# Mutations in a nanobody modelled against a carrier domain-containing protein

Target, carrier domain-containing protein: MTERDTALPAIDPALRERMVEGICALLPHVLKREVTGATADTTLMEALGMSSTSGLELILELEERLDLEISVEELGRDDFGTVGTLADYVAGNLLPEA

Starting nanobody, numbered sequentially along the chain: QVQLVESGGGSVQAGGSLRLSCAASGSTISTYRMAWFRQAPGKGREGVAVIFVKARYADAVKGRFTISQDNAKNTLYLQMNSLKPEDTAMYYCAAVDPFKVPGGSLRPGDFDYWGQGTQVTVSS

The two are predicted to dock like this:
Amino acid sequence: MTERDTALPAIDPALRERMVEGICALLPHVLKREVTGATADTTLMEALGMSSTSGLELILELEERLDLEISVEELGRDDFGTVGTLADYVAGNLLPEA
Amino acid sequence: QVQLVESGGGSVQAGGSLRLSCAASGSTISTYRMAWFRQAPGKGREGVAVIFVKARYADAVKGRFTISQDNAKNTLYLQMNSLKPEDTAMYYCAAVDPFKVPGGSLRPGDFDYWGQGTQVTVSS
Repeated sequence: MTERDTALPAIDPALRERMVEGICALLPHVLKREVTGATADTTLMEALGMSSTSGLELILELEERLDLEISVEELGRDDFGTVGTLADYVAGNLLPEA
Repeated sequence: QVQLVESGGGSVQAGGSLRLSCAASGSTISTYRMAWFRQAPGKGREGVAVIFVKARYADAVKGRFTISQDNAKNTLYLQMNSLKPEDTAMYYCAAVDPFKVPGGSLRPGDFDYWGQGTQVTVSS
């Protein structure tokens, strides 16, 4: 198996970038304050102060916008590391179960 | 920033089939919510099908129409089977950022990029 094998859950870089942009656009709504300068490297809990409650709200907003179900039972703390790691998790939920 | 061009329209007898294509350029369609709309003369545009990973359909076309994508060709399709005279319309391809509006929306006001349309005419 390689990084370019289409049978693996390879995240399309353009899709990942779109997910990062989408998450960043939702942060002010979810956190109920202005958020500027957020990037894929921005830490959700440390830099942005995201709580378990606001994290769940973000997931619910993503589910509504993307018309999909995101398993919160499989969602770990590593998936809430940065905007980028959350984007990777969400994009993985868009791929068919292999 | 994405340009959309529809093709595949034409005239067909009721019960027939057509496959519409929407060639996209300027951006990768896999990152957009893509949709087909249609407009009969004197009526508003109505949503037919929408896809971002999962497909949703208007009730009037469920079981008869199938929306799909070929990401390698950057092309959206609408397979239309069991066509009826009431399916006669100008068919439009549309795109929107999937985060901009709630998923599954078939409202034309929720879409930002549009093709010029392709005519489908279904006769008795």

All structures and binding outcomes below were computed, and none was measured.

Trial 1. Y32L + R33K was predicted to bind worse than the starting design, which remained the current lead. In the nanobody's CDR1, Tyr32 had grazed target Arg18, and Arg33 had donated a hydrogen bond to the backbone of target Arg65. Lysine is shorter than arginine and has fewer ways to make such a bond. The variant could not be placed reliably, however, and neither mutation could be singled out.

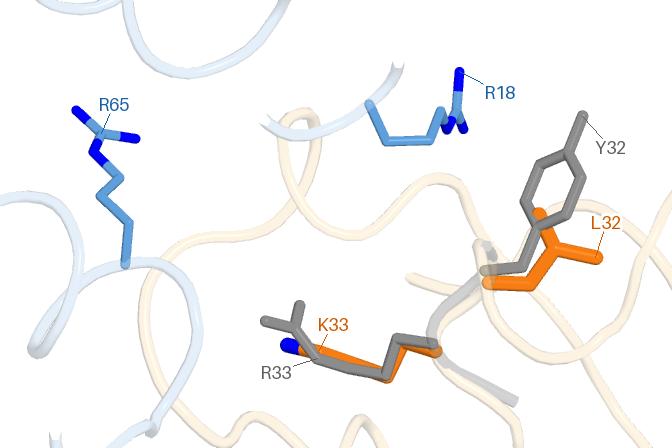
Y32L + R33K near target Arg18 and Arg65, with old side chains in gray, new ones in orange and target residues in blue. These views use one predicted model apiece and draw its polar contacts as dashes; some don't hold up in repeat predictions, and the text doesn't count them.

Trial 2. V53N improved predicted binding and became the current lead. Val53, in CDR2, had rested against target Leu94. Asparagine kept that contact and added a hydrogen bond to the backbone of target Asp67, which a valine side chain cannot form. Elsewhere, nanobody Lys54, Pro98 and Phe99 gained contacts with target Asp67, Leu66 and Leu26, respectively, while nanobody Ser30 lost its hydrogen bond to target Asp12. The new polar anchor may have helped seat the surrounding loops.

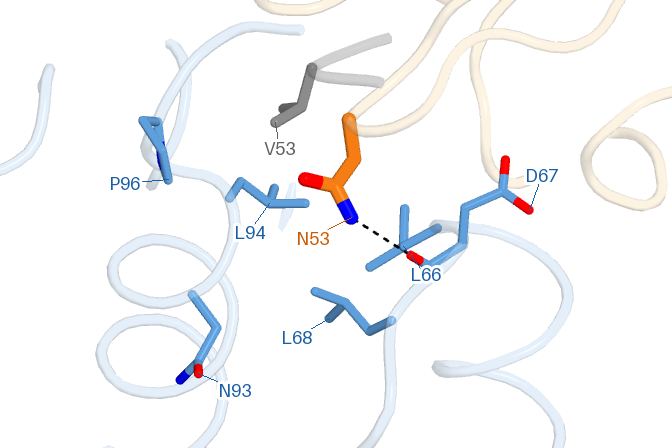
V53N beside target Leu66, Asp67 and Leu94.

Trial 3. G103A made the nanobody more likely to bind, by the model, and was carried forward. Gly103, in CDR3, had formed a backbone-to-backbone hydrogen bond with target Glu64. Alanine preserved it and brought a methyl group against target Asp67, probably filling a small space while restraining the loop. A salt bridge also appeared between nanobody Asp97 and target Arg18.

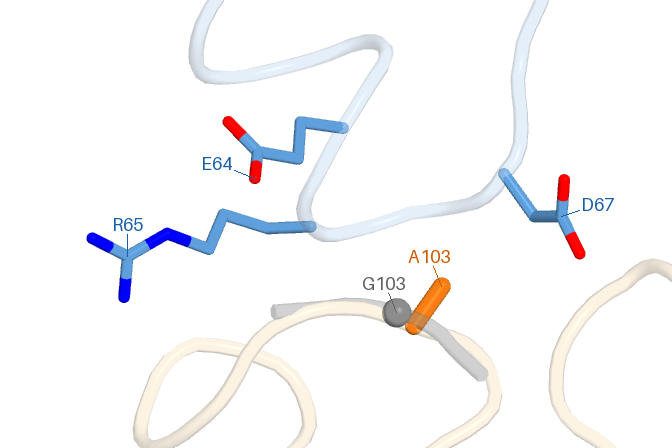
G103A with target Glu64, Arg65 and Asp67.

Trial 4. With T28V + F52L, predicted binding was greatly reduced, and the pair was discarded. Thr28, in CDR1, had only brushed target Asp12, and valine made no lasting contact. Phe52, in CDR2, had spanned target Leu66 and Leu94, but the smaller leucine reached only Leu66. Nanobody Asn53 exchanged its contact with target Leu94 for one with Asp67, and nanobody Ala103 lost touch with Asp67. Poorer coverage of the hydrophobic patch was a plausible cause, although F52L was not tested alone.

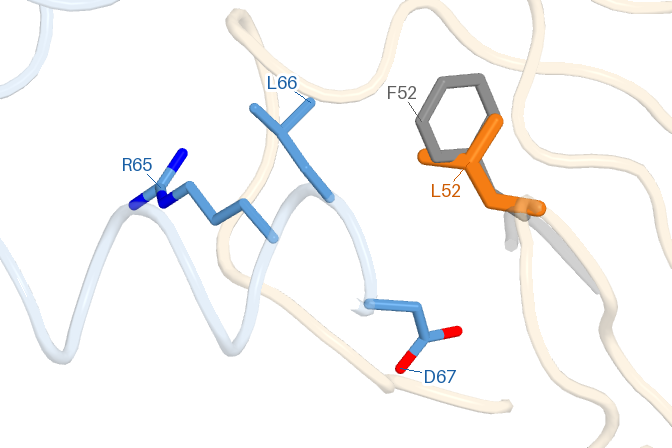
F52L near target Arg65, Leu66 and Asp67, with the old binder laid onto the new pose.

Trial 5. S30W + D97G was predicted to bind far worse than the current lead. In CDR1, tryptophan lay against target Asp12 and Leu15, which Ser30 had hardly reached, and nanobody Phe99 gained a contact with target Arg65. In CDR3, however, glycine gave up the salt bridge from Asp97 to target Arg18. The added surface may have been a poor exchange for the charge pair, though the two effects were not separated.

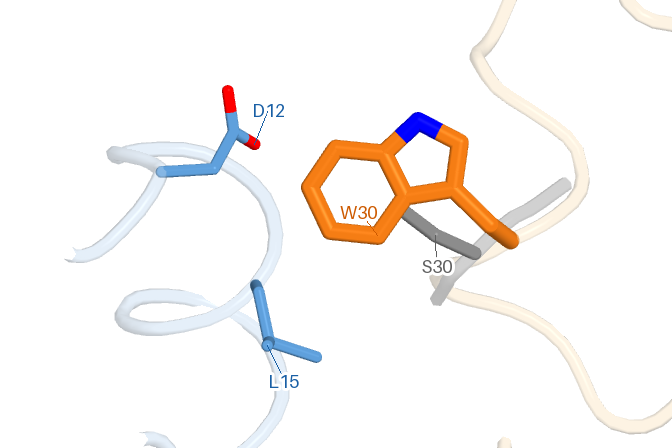
S30W beside target Asp12 and Leu15.

Trial 6. R56L reduced predicted binding and was not kept. Arg56, in CDR2, had formed a salt bridge with target Asp67, whereas leucine found no stable partner. A hydrocarbon side chain offers a carboxylate neither charge nor a hydrogen bond, which suggested that this position needed a polar group.

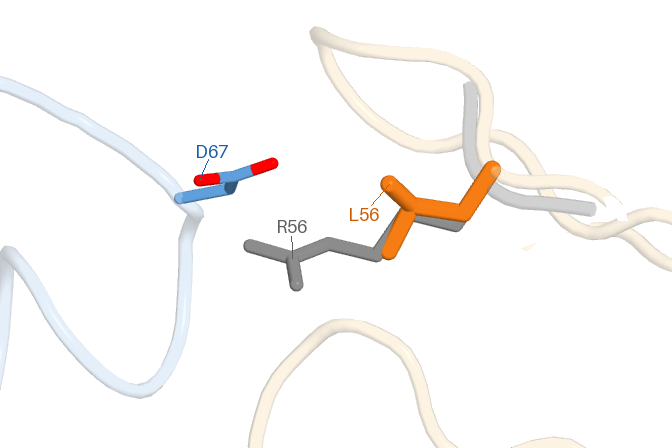
R56L with target Asp67.

Trial 7. N53I + D97E was much less likely to bind, by the model, and the current lead stood. Nanobody Asn53 had by then been hydrogen-bonded to the backbone at target Leu66 and Asp67, while also touching Leu94. An isoleucine side chain cannot make those bonds. Glutamate retained the charge with which nanobody Asp97 had paired with target Arg18, but on a longer side chain. The modelled arrangement was too uncertain to show which change mattered.

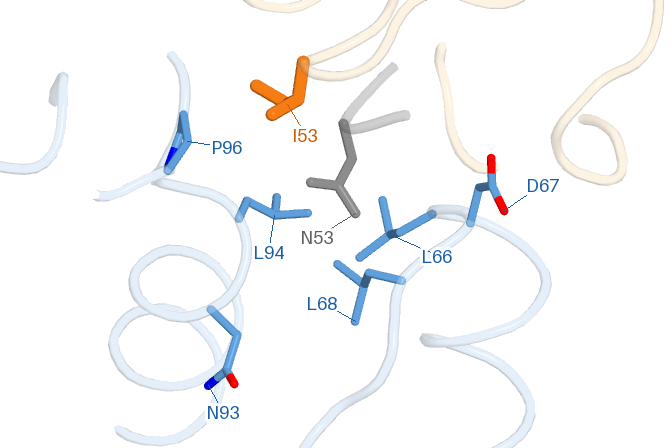
N53I near target Leu66, Asp67 and Leu94.

Trial 8. A103L sharply reduced predicted binding, so alanine stayed. The leucine in CDR3 still touched target Asp67, but the backbone hydrogen bond to target Glu64 was gone. Since glycine and alanine had both allowed that bond, the larger side chain probably held the two backbones apart.

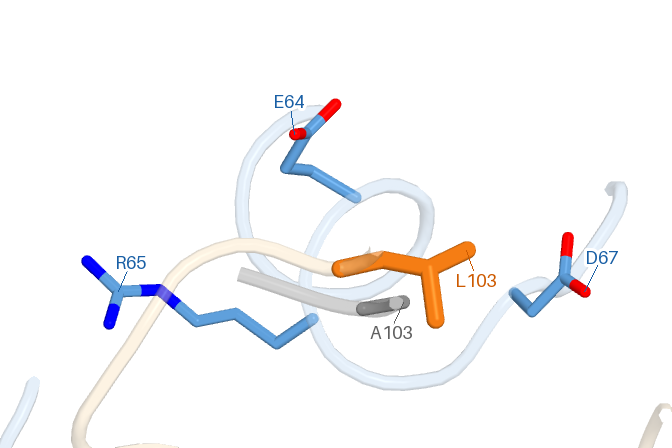
A103L with target Glu64, Arg65 and Asp67.

Trial 9. Y32F left predicted binding essentially unchanged and was not adopted. Nanobody Tyr32 had settled against target Arg18 in the current lead, and phenylalanine did the same. An aromatic ring is a good partner for an arginine side chain, and the tyrosine hydroxyl appeared to add little.

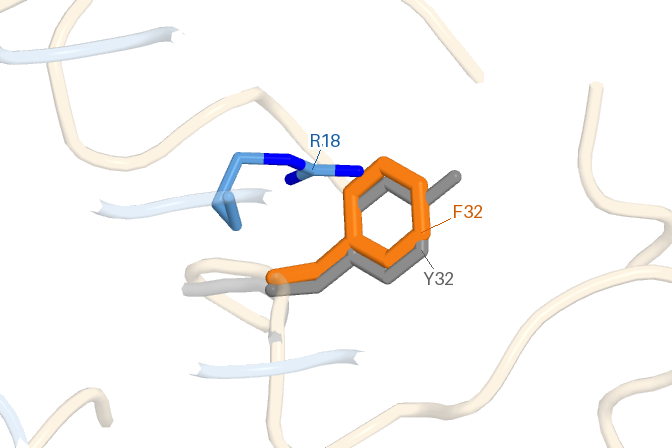
Y32F against target Arg18.

Trial 10. D97W was predicted to bind much worse and was set aside. The tryptophan in CDR3 lay against target Arg18 and Glu21, replacing the salt bridge to Arg18. Nanobody Tyr32 gained a hydrogen bond to that arginine, while nanobody Pro98 lost contact with target Leu66. The broader surface and new bond apparently could not stand in for the charge pair.

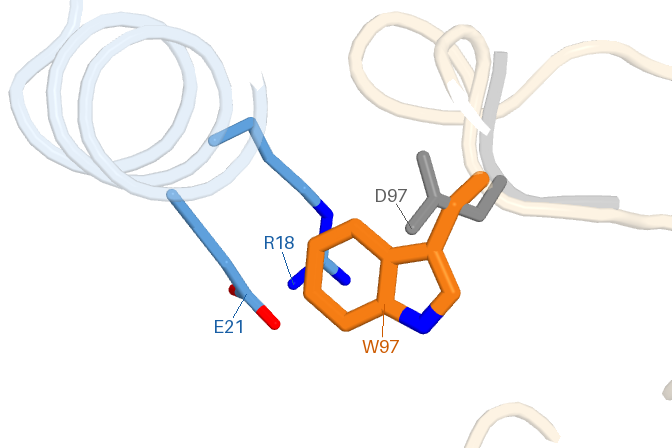
D97W beside target Arg18 and Glu21.

Trial 11. For S30D + F99L, predicted binding was strongly reduced, and neither mutation was retained. Nanobody Ser30 had been at the fringe, near target Asp12 and Leu15, where a new negative charge might be repelled. Phe99, in CDR3, had occupied a largely hydrophobic pocket lined by target Arg18, Met19, Gly22, Leu26, Leu62 and Leu66, with a backbone hydrogen bond to Arg65. Leucine would be expected to fill less of that pocket, but no dependable structure emerged to test either explanation.

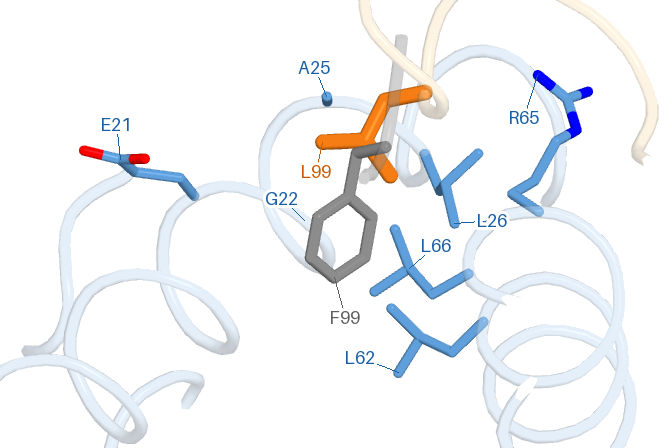
F99L near target Gly22, Leu26, Leu62, Arg65 and Leu66.

Trial 12. D97V made the nanobody far less likely to bind, by the model, and was dropped. Valine touched target Arg18 but could not form the salt bridge made by nanobody Asp97. It is close to aspartate in size, so this result and D97W together pointed to the missing carboxylate more than to bulk.

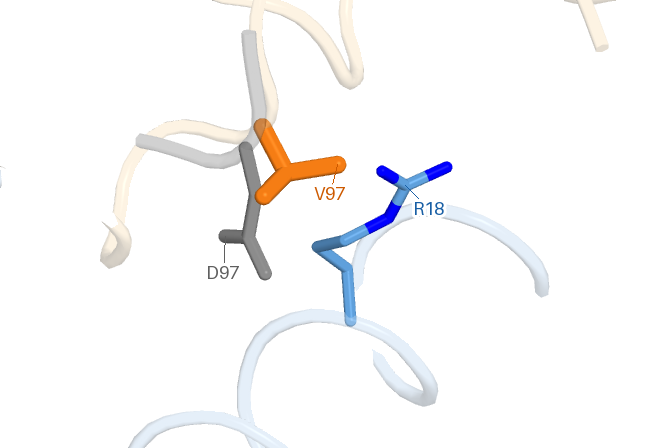
D97V with target Arg18.

Trial 13. Y32W + R56H was predicted to bind better and became the current lead. In CDR1, tryptophan kept the contact with target Arg18 using a broader ring system. In CDR2, histidine replaced the salt bridge to target Asp67 with a hydrogen bond and close packing. Either mutation could have supplied the gain. Set beside R56L, the result suggested that a hydrogen-bonding group at position 56 could serve without a salt bridge.

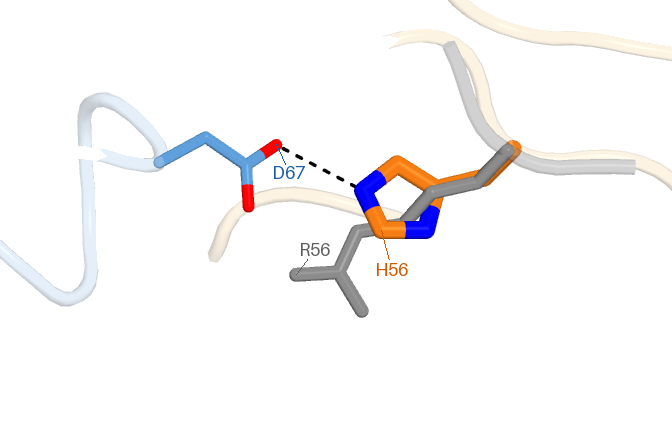
R56H beside target Asp67.

Trial 14. P98L greatly reduced predicted binding, and proline was retained. Pro98, in CDR3, had made only light contact with target Arg18, Arg65 and Leu66. Leucine pressed against Leu66, and nanobody Phe99 gained a contact with Arg65, but nanobody Trp32 lost its contact with Arg18. Proline restricts the backbone, so its value may have lain in shaping the loop between Asp97 and Phe99.

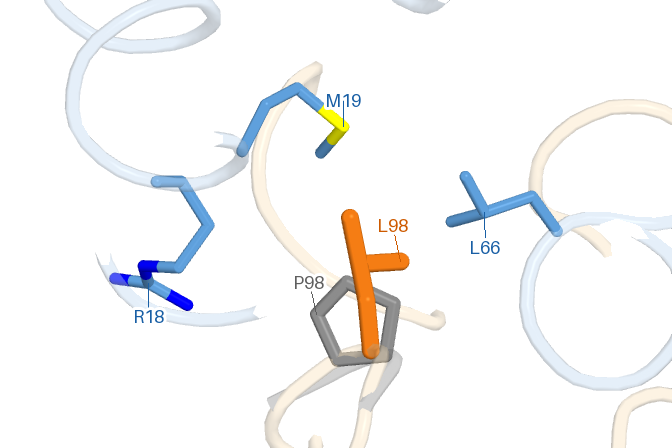
P98L near target Arg18, Met19 and Leu66.

Trial 15. V101T + P102I improved predicted binding, and both CDR3 mutations were carried forward. Threonine skimmed target Arg65 as valine had, and isoleucine lay against target Glu64 as proline had. The only new contact was closer packing of nanobody Asp97 against target Arg18. A subtle adjustment of the loop was possible, but the contacts neither explained the gain well nor assigned it to one mutation.

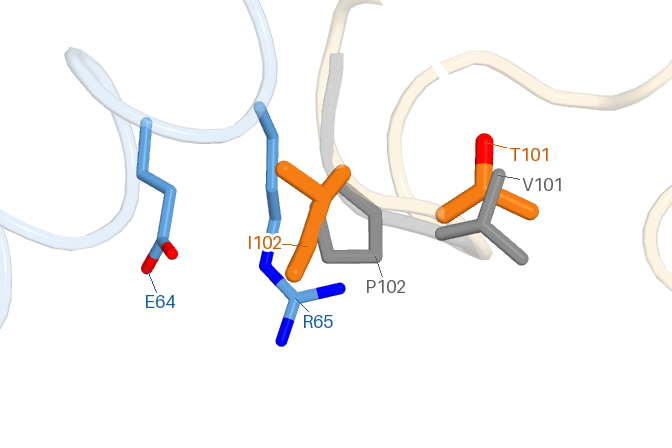
V101T + P102I with target Glu64 and Arg65.

Trial 16. F52W was predicted to bind far worse, leaving the current lead in place. Nanobody Phe52 had covered target Leu66 and Leu94. Tryptophan kept both contacts, extended to target Leu15 and Met19, and formed a hydrogen bond to the backbone of Leu66, while nanobody Asn53 lost its own bond to that backbone. The larger ring may have disturbed its neighbor, although the contacts did not account for so large a decline.

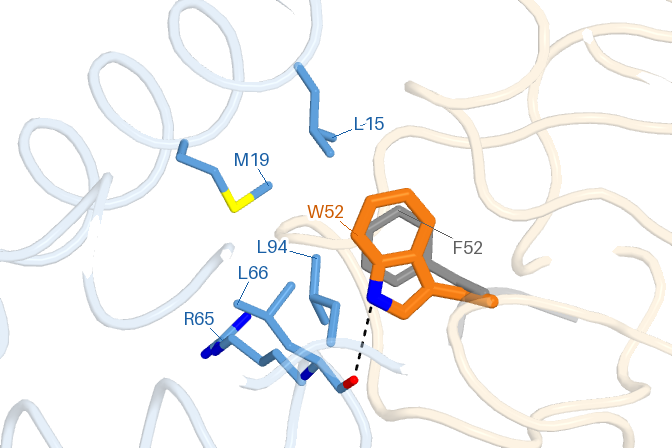
F52W among target Leu15, Met19, Leu66 and Leu94.

Trial 17. T31E + K54E was far less likely to bind, by the model, and was not kept. Thr31, in CDR1, had nestled against target Ala14 and Leu15 and made a backbone hydrogen bond to Arg18. Lys54, in CDR2, had lain against target Asp67. The glutamates would have put one negative charge by a nonpolar surface and another by a carboxylate. Either could have been costly, but the variant's position on the target was too uncertain to tell.

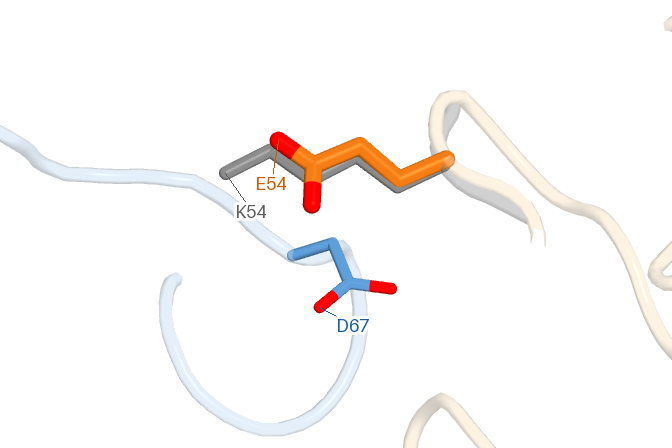
K54E near target Asp67, with the variant laid onto the earlier design's pose.

Trial 18. With I102V, predicted binding was about the same, and isoleucine stayed. Both of these branched side chains rested against target Glu64 from CDR3, so the extra carbon of isoleucine seemed unimportant.

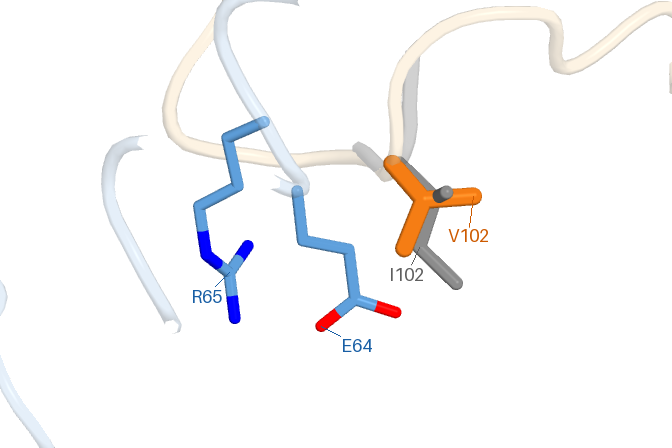
I102V with target Glu64 and Arg65.

Trial 19. T101P reduced predicted binding by a wide margin and was discarded. Like nanobody Thr101, proline only grazed target Arg65, and the losses appeared elsewhere. Nanobody Asn53 lost its hydrogen bond to the backbone of target Leu66 and its packing against Asp67, and nanobody Asp97 no longer sat as closely against target Arg18. Unlike valine and threonine, proline lacks a backbone NH and has a fixed ring, which may have reshaped CDR3 and shifted the whole nanobody.

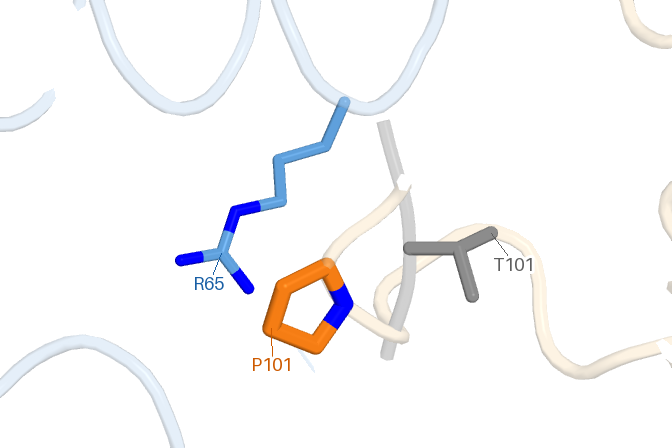
T101P beside target Arg65.

The best design overall came from trial 15 and carried Y32W + V53N + R56H + V101T + P102I + G103A. It was predicted to bind far better than the starting nanobody, and its interface was modelled with confidence.

Final nanobody: QVQLVESGGGSVQAGGSLRLSCAASGSTISTWRMAWFRQAPGKGREGVAVIFNKAHYADAVKGRFTISQDNAKNTLYLQMNSLKPEDTAMYYCAAVDPFKTIAGSLRPGDFDYWGQGTQVTVSS

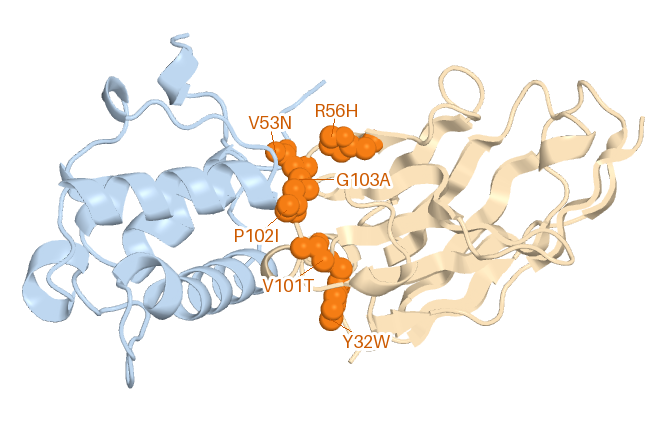
The final complex, with the target in pale blue, the nanobody in pale orange and side chains that differ from the start as orange spheres.

The predictions favored a binder that combined a hydrophobic center with well-placed polar contacts. Nanobody Phe99 filled the pocket around target Met19, Leu26, Leu62 and Leu66, and nanobody Phe52 covered target Leu66 and Leu94, although leucine at either position was tried only alongside another mutation. Target Arg18 was best met by aspartate at nanobody position 97 and an aromatic ring at 32, with Thr31 against the neighboring helix surface.

Along the target's stretch from Glu64 to Asp67, the model favored hydrogen bonds to the backbone, supplied by nanobody Arg33, Asn53 and the main chain of a small residue at 103, preferably alanine. Target Asp67 suited a hydrogen-bonding side chain, histidine or arginine, at nanobody position 56, with Lys54 alongside. Within CDR3, proline was preferred at 98, while isoleucine and valine served about equally at 102.

The changes to avoid, by these predictions, were an uncharged residue at nanobody position 97, tryptophan at 52, leucine at 56, 98 or 103, and proline at 101. Larger side chains that touched more of the target often lowered predicted binding when they cost an existing hydrogen bond or salt bridge.